Researcher: A leucine sits in the middle of this site, on a helix crowded with acidic side chains. It belongs to the target, a mycothiol-dependent maleylpyruvate isomerase metal-binding domain-containing protein from Actinomycetota, and our partner for it is a 66-residue minibinder.

The target sequence is MDAYAELIAVAAGGRFRAPDGDGWTAEQIVAHVARNHEELITVTEAVLAGDEVRYDNRDSIDVRELNRYAASYGGLRGLADRVAETVTVLRDLASRLAERGNTLVPVRIQDGDDVLVDQPLPWGKLLELEEEVDVPRRLEQLEALRSG

The starting binder is ESESERRLKEILTELMDEGKDVWKVLLRLVREIRENGDEDDPDDIREIMKAIRKLMLKLLAEVADQ

Predicted structure:
Amino acid sequence: MDAYAELIAVAAGGRFRAPDGDGWTAEQIVAHVARNHEELITVTEAVLAGDEVRYDNRDSIDVRELNRYAASYGGLRGLADRVAETVTVLRDLASRLAERGNTLVPVRIQDGDDVLVDQPLPWGKLLELEEEVDVPRRLEQLEALRSG
Amino acid sequence: ESESERRLKEILTELMDEGKDVWKVLLRLVREIRENGDEDDPDDIREIMKAIRKLMLKLLAEVADQ
């Protein structure tokens, strides 16, 4: 089963409890996925055009930006629709990369306060990692909050 | 201490013994965990995915430096 399809269905149909402590709400989790797609799309477009670009995940993990982004899409249901839209765009762009997937893009990725990487990385591999590993992680995070 | 740490250790050992592509084996592991995780706590699965992602980012960083 496609992890995006599951995430979209759960987000659109589920009920969720508040997170423990400093955790993200269901709305913020889905906003993170969609907001990160905005940046991934922008960078992938630049790579395809042969333009210089960098990737930074700060806006996709900044709670203020996640709340603003969620509000701009009308909350959890609108965010689920936005994930569906951006997945289609991103997969189309990624399918066109071919050898340009080897392009080294300056990448900075944080997980909370931890900087995990801050250096050029091969862009195609990063896209694969985001889809195959991070999306399932966010699905499980959302499932952990599910109340019914 | 978790089952996720033990399973990851087993996969890494398999990689070393067979000379396999580490990246592809880790992607396979993620898919197996996802497919077999219905009975497991989502929080446990999330932590495994987080650990695997961190490892894969380190692998990309090492390759890029070469």

Modeller: That leucine is the target's L129, and the binder's second and third helices lie over it and its neighbors. Every structure and binding outcome we discuss comes from computational prediction, not measurement. Each round is compared with the working design, the best one so far.

Researcher: What does L27→N do in the binder's second helix?

Modeller: The modelled interaction gets much weaker. L27 rests against the target's E128 and E132, and with asparagine the binder has no reliable placement. Even glutamates have carbon stems to cover, and a short polar residue probably does that poorly, besides being less suited to a helix. Leucine stays.

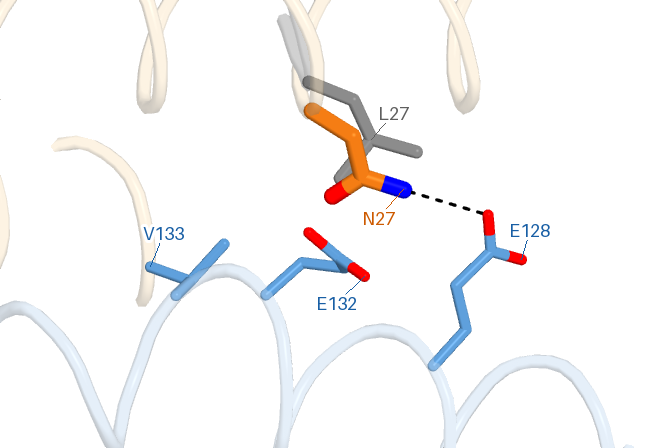
L27→N beside the target's E128, E132 and V133, with the old side chain gray, the new one orange and target residues blue. Only one of the repeated predictions is pictured each time, with dashes for its possible hydrogen bonds; the text goes by what most predictions agree on, which may be fewer bonds.

Researcher: And A64→G, near the end of the third helix?

Modeller: That design is expected to be a weaker binder. Alanine grazes the target strand from Q119 to P122, while glycine only brushes P120. Losing the methyl group may cost a little packing and loosen the helix end, so we keep alanine.

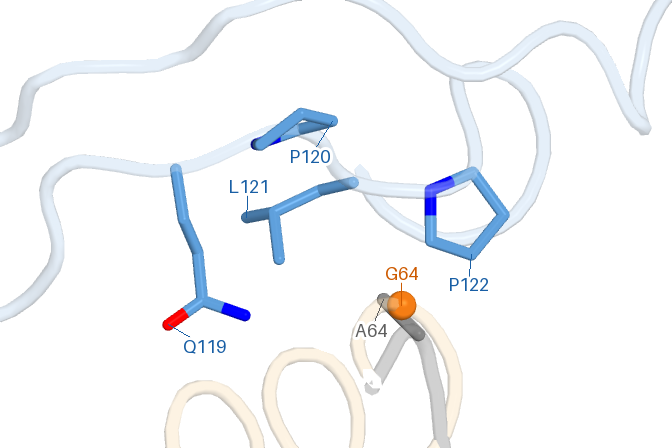
A64→G with the target's Q119, P120, L121 and P122.

Researcher: What about W23→N together with R34→M?

Modeller: The pair is computed to be highly unfavorable and is dropped. W23 lies on the target's K125 and L129 and hydrogen-bonds to E128. R34 hydrogen-bonds to the target's M1 backbone, touches A3 and P136, and forms a salt bridge with E6. The mutant gives no trustworthy complex. A large ring and a charge disappear together, so neither can be blamed alone.

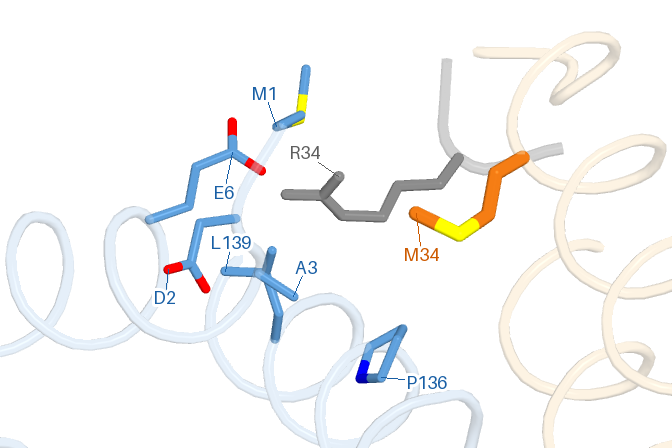
R34→M near the target's M1, A3, E6 and P136.

Researcher: How does R34→F fare by itself?

Modeller: The modelled interaction gets weaker. Phenylalanine still meets the target's A3 and P136 and adds L139, but it cannot bond to M1 or pair with E6. The extra nonpolar contact apparently does not repay those losses, and arginine remains.

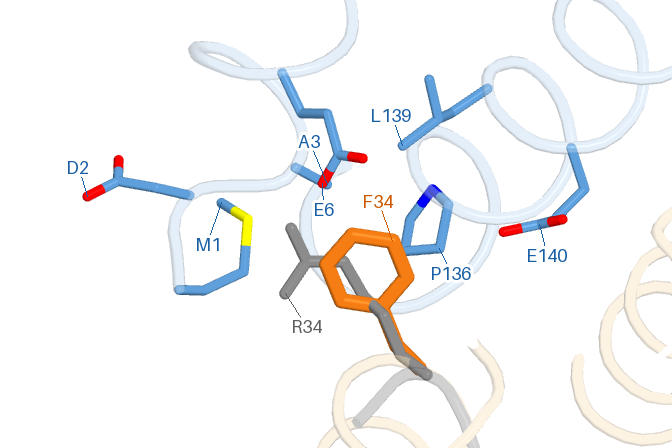
R34→F among the target's M1, A3, E6, P136 and L139.

Researcher: What happens with R53→Y, in the third helix?

Modeller: This one is expected to be a stronger binder. Arginine forms salt bridges with the target's E130 and D134 and touches L129, but it also sits near the positive R137. Tyrosine spreads over L129, E130, V133 and D134 and hydrogen-bonds to E130. A neutral ring with a polar tip plausibly suits this mixed surface while removing the repulsion. The binder's K50 also gains a salt bridge to the target's D111. Y53 joins the working design.

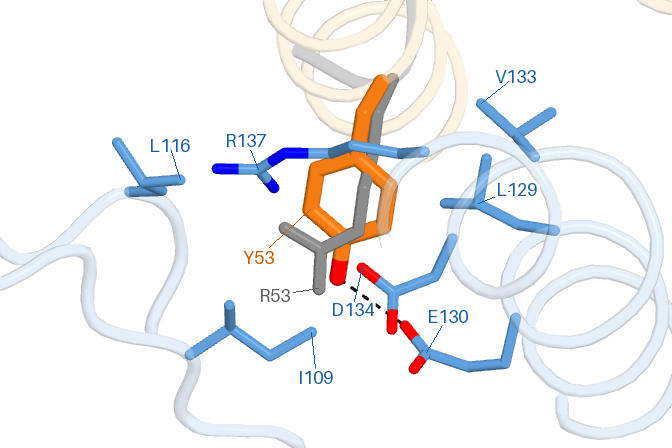
R53→Y with the target's L129, E130, V133, D134 and R137.

Researcher: Does reversing a charge with K24→E matter?

Modeller: The modelled interaction is essentially unchanged. Lysine has no lasting contact with the target. Glutamate comes near the target's E128, a like charge, but perhaps the position is exposed enough to tolerate that. We keep lysine.

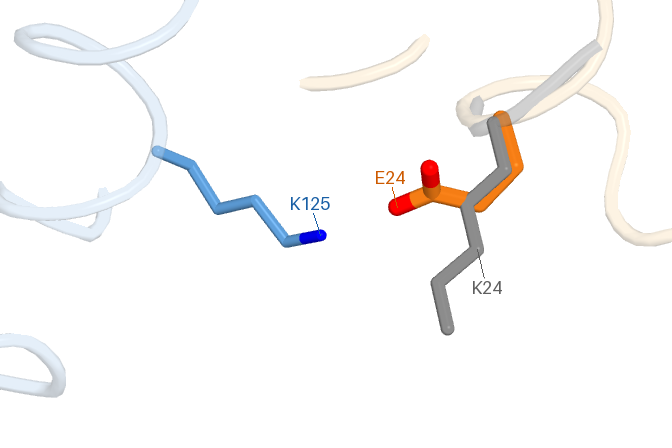
K24→E near the target's K125.

Researcher: And R46→K?

Modeller: It is computed to be neutral. Arginine lies along the target's E140, Q141 and A144, and lysine keeps E140 and Q141. Either long, positive side chain seems adequate here, and the working design retains arginine.

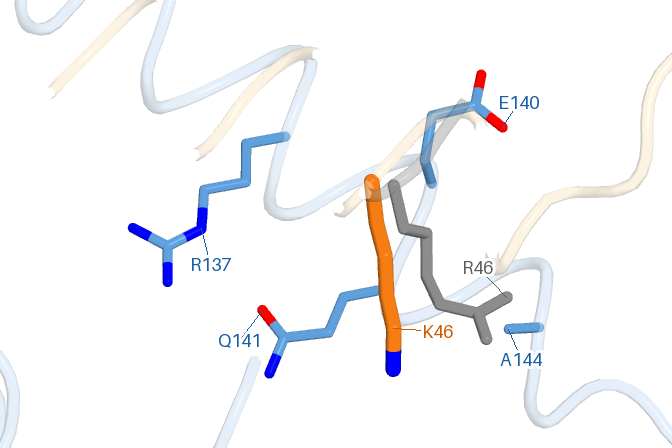
R46→K alongside the target's E140, Q141 and A144.

Researcher: What comes of G37→K with M49→F?

Modeller: Together they are computed to be favorable. G37, in the loop between the two contacting helices, has no regular partner, whereas lysine forms salt bridges with the target's E6 and E140. F49 covers the same target residues as methionine, P136, R137 and E140, with a broader, stiffer side chain. Charge pairing, a closer fit or both could be responsible. Both mutations are carried forward.

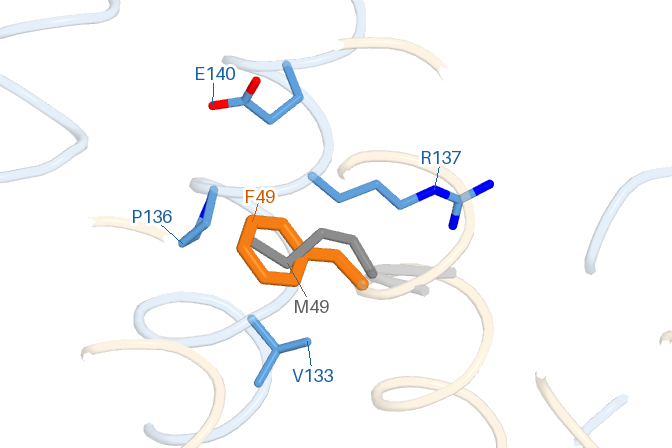
M49→F against the target's V133, P136, R137 and E140.

Researcher: How does the design respond to R34→I?

Modeller: It is expected to be a weaker binder. Isoleucine touches only the target's P136, giving up M1, A3 and E6, and the binder's nearby V30 comes away from the target's V133 and P136. As with phenylalanine, the likely problem is that a nonpolar residue cannot replace arginine's polar bonds. R34 stays.

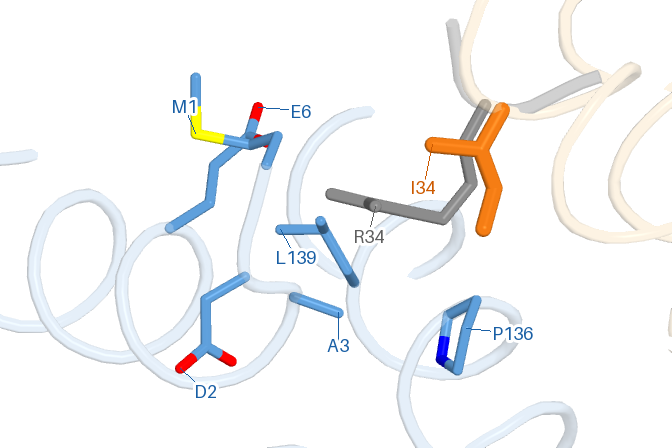
R34→I near the target's M1, A3, E6 and P136.

Researcher: What about K54→R combined with L57→A?

Modeller: The modelled interaction gets far weaker. L57 fills a hydrophobic patch made of the target's I109, L116, V117 and L129. Alanine keeps only V117 of these, with a new backbone hydrogen bond to Q119. R54 still touches the target's L116 but lacks lysine's salt bridge to D111. I suspect the emptied patch, though this round cannot separate the mutations. Neither is kept.

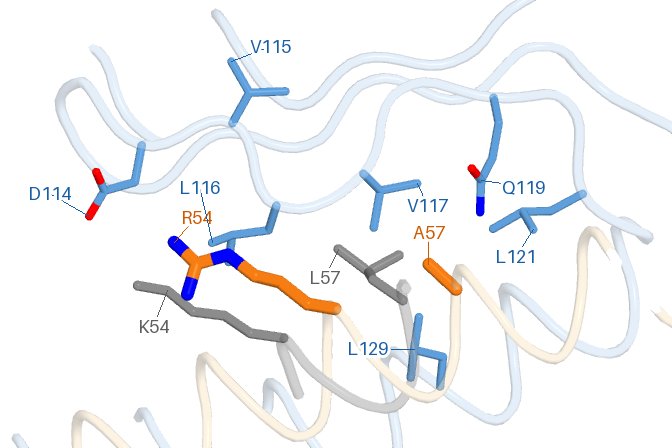
L57→A and K54→R with target residues including D114, L116, V117, Q119 and L129.

Researcher: And K24→E paired with R46→Y?

Modeller: The combination is computed to be about neutral. E24 again approaches the target's E128. Y46 keeps Q141 and trades E140 for packing and a hydrogen bond with R137, while the binder's K37 loses its bridge to the target's E6. Position 46 appears to accept varied side chains, but the working design is unchanged.

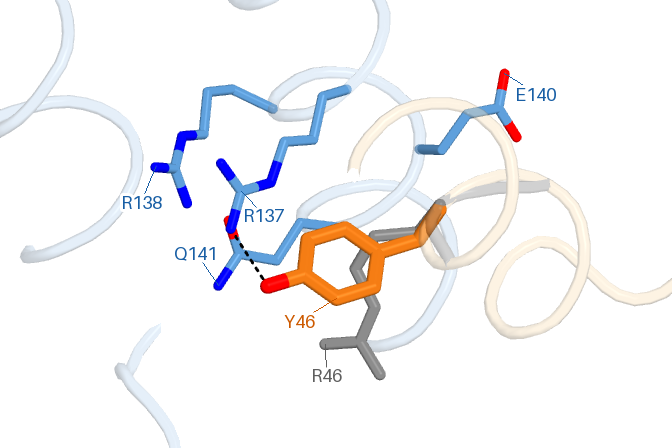
R46→Y with the target's R137, E140 and Q141.

Researcher: What does K54→R do alone?

Modeller: The modelled interaction stays about the same. Arginine keeps the target's L116 and D111 and adds a salt bridge to D114, while the binder's K50 loses its own to D111. We stay with lysine. Since arginine is tolerated alone, L57→A is the likely cause of the earlier pair's large predicted loss.

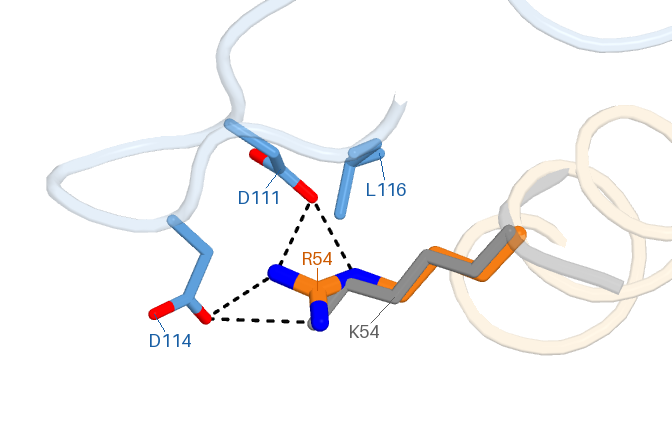
K54→R beside the target's D111, D114 and L116.

Researcher: How about L60→Y?

Modeller: That design is expected to be a much weaker binder. Leucine nestles against the target's L121, P122 and K125, and tyrosine loses L121. Distant contacts go too, including the binder's P42 with the target's E143 and A144. The long, rigid ring may fit badly and shift the whole binder. Leucine is retained.

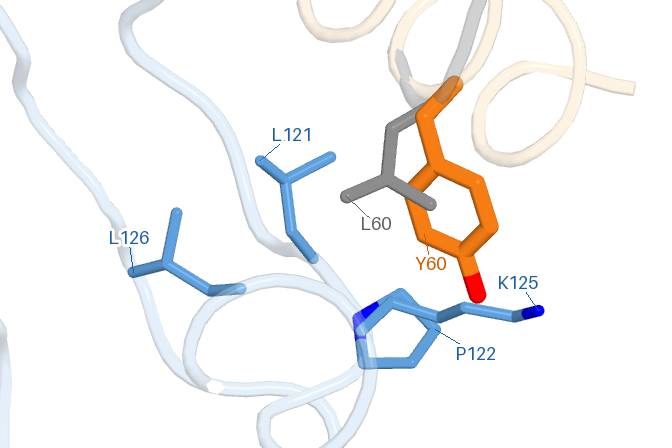
L60→Y by the target's L121, P122, K125 and L126.

Researcher: What is the result of K37→Y with L57→W?

Modeller: The pair is computed to be neither favorable nor unfavorable. Y37 gives up the salt bridges to the target's E6 and E140 and finds no steady replacement. W57 keeps leucine's partners and extends to the target's L121 and L126. A gain might be cancelling a loss, or both changes might matter little. The patch seems to have room for tryptophan, but we keep K37 and L57.

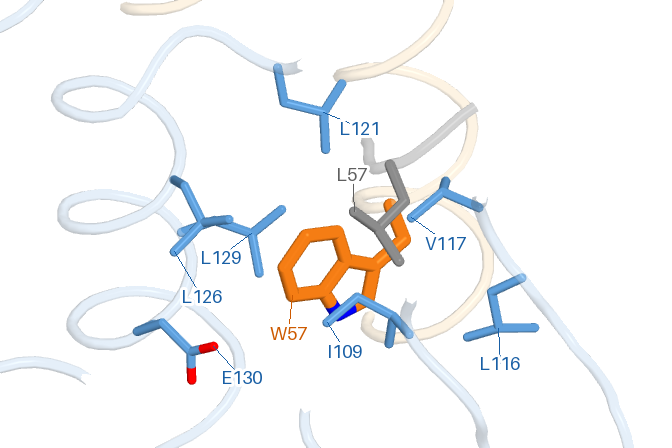
L57→W among the target's I109, L116, V117, L121, L126 and L129.

Researcher: And K24→E alone, now that K37 and F49 are present?

Modeller: Predicted binding again holds level. Glutamate sits near the target's E128, where lysine has no persistent partner, so charge here seems to count for little. K24 remains.

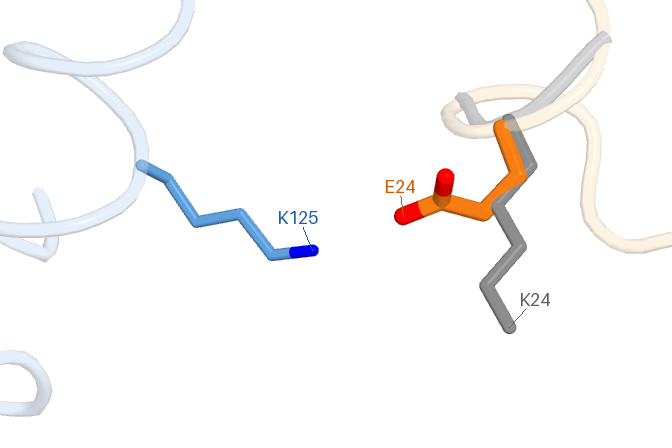
K24→E shown with the target's K125.

Researcher: What does A61→V do?

Modeller: The modelled interaction hardly changes. Alanine's backbone hydrogen-bonds to the target's Q119. Valine leans on Q119 instead, and the binder's L60 slips off the target's P122. The added bulk brings no evident benefit, so alanine stays.

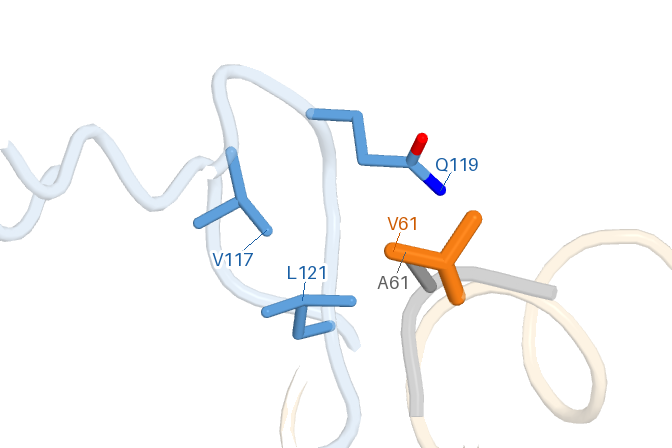
A61→V next to the target's V117, Q119 and L121.

Researcher: Which design comes out best overall?

Modeller: The one carrying G37→K, M49→F and R53→Y. It is expected to be a stronger binder than the start, and its interface is predicted with confidence.

Its sequence is ESESERRLKEILTELMDEGKDVWKVLLRLVREIRENKDEDDPDDIREIFKAIYKLMLKLLAEVADQ

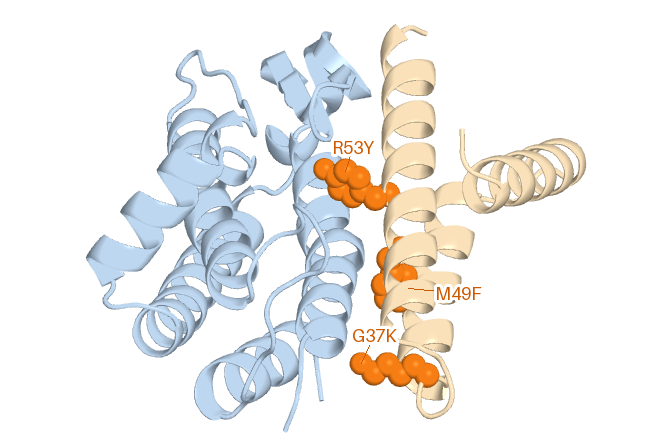
The final complex, with the target pale blue, the binder pale orange and side chains that differ from the start as orange spheres.

Researcher: So what does this target want from a binder?

Modeller: The predictions favor a hydrophobic center with well-placed polar groups around it. On the binder, that means a large nonpolar residue at 57 for the patch around the target's L129, leucine at 27 and 60, and alanine over glycine at 64. Tyrosine at 53 covers the target's V133 and bonds to E130. Arginine at 34 reaches the target's E6 and M1 backbone. K37 and F49 are favored as a pair, and W23 is worth keeping, although it is never changed alone.

The binder's positions 24, 46, 54 and 61 tolerate the substitutions tried. The predictions argue against a short polar residue at 27, a nonpolar one at 34, tyrosine at 60 and, most likely, shrinking 57. Counting salt bridges is a poor guide, since position 53 gives them up and the modelled interaction gets stronger.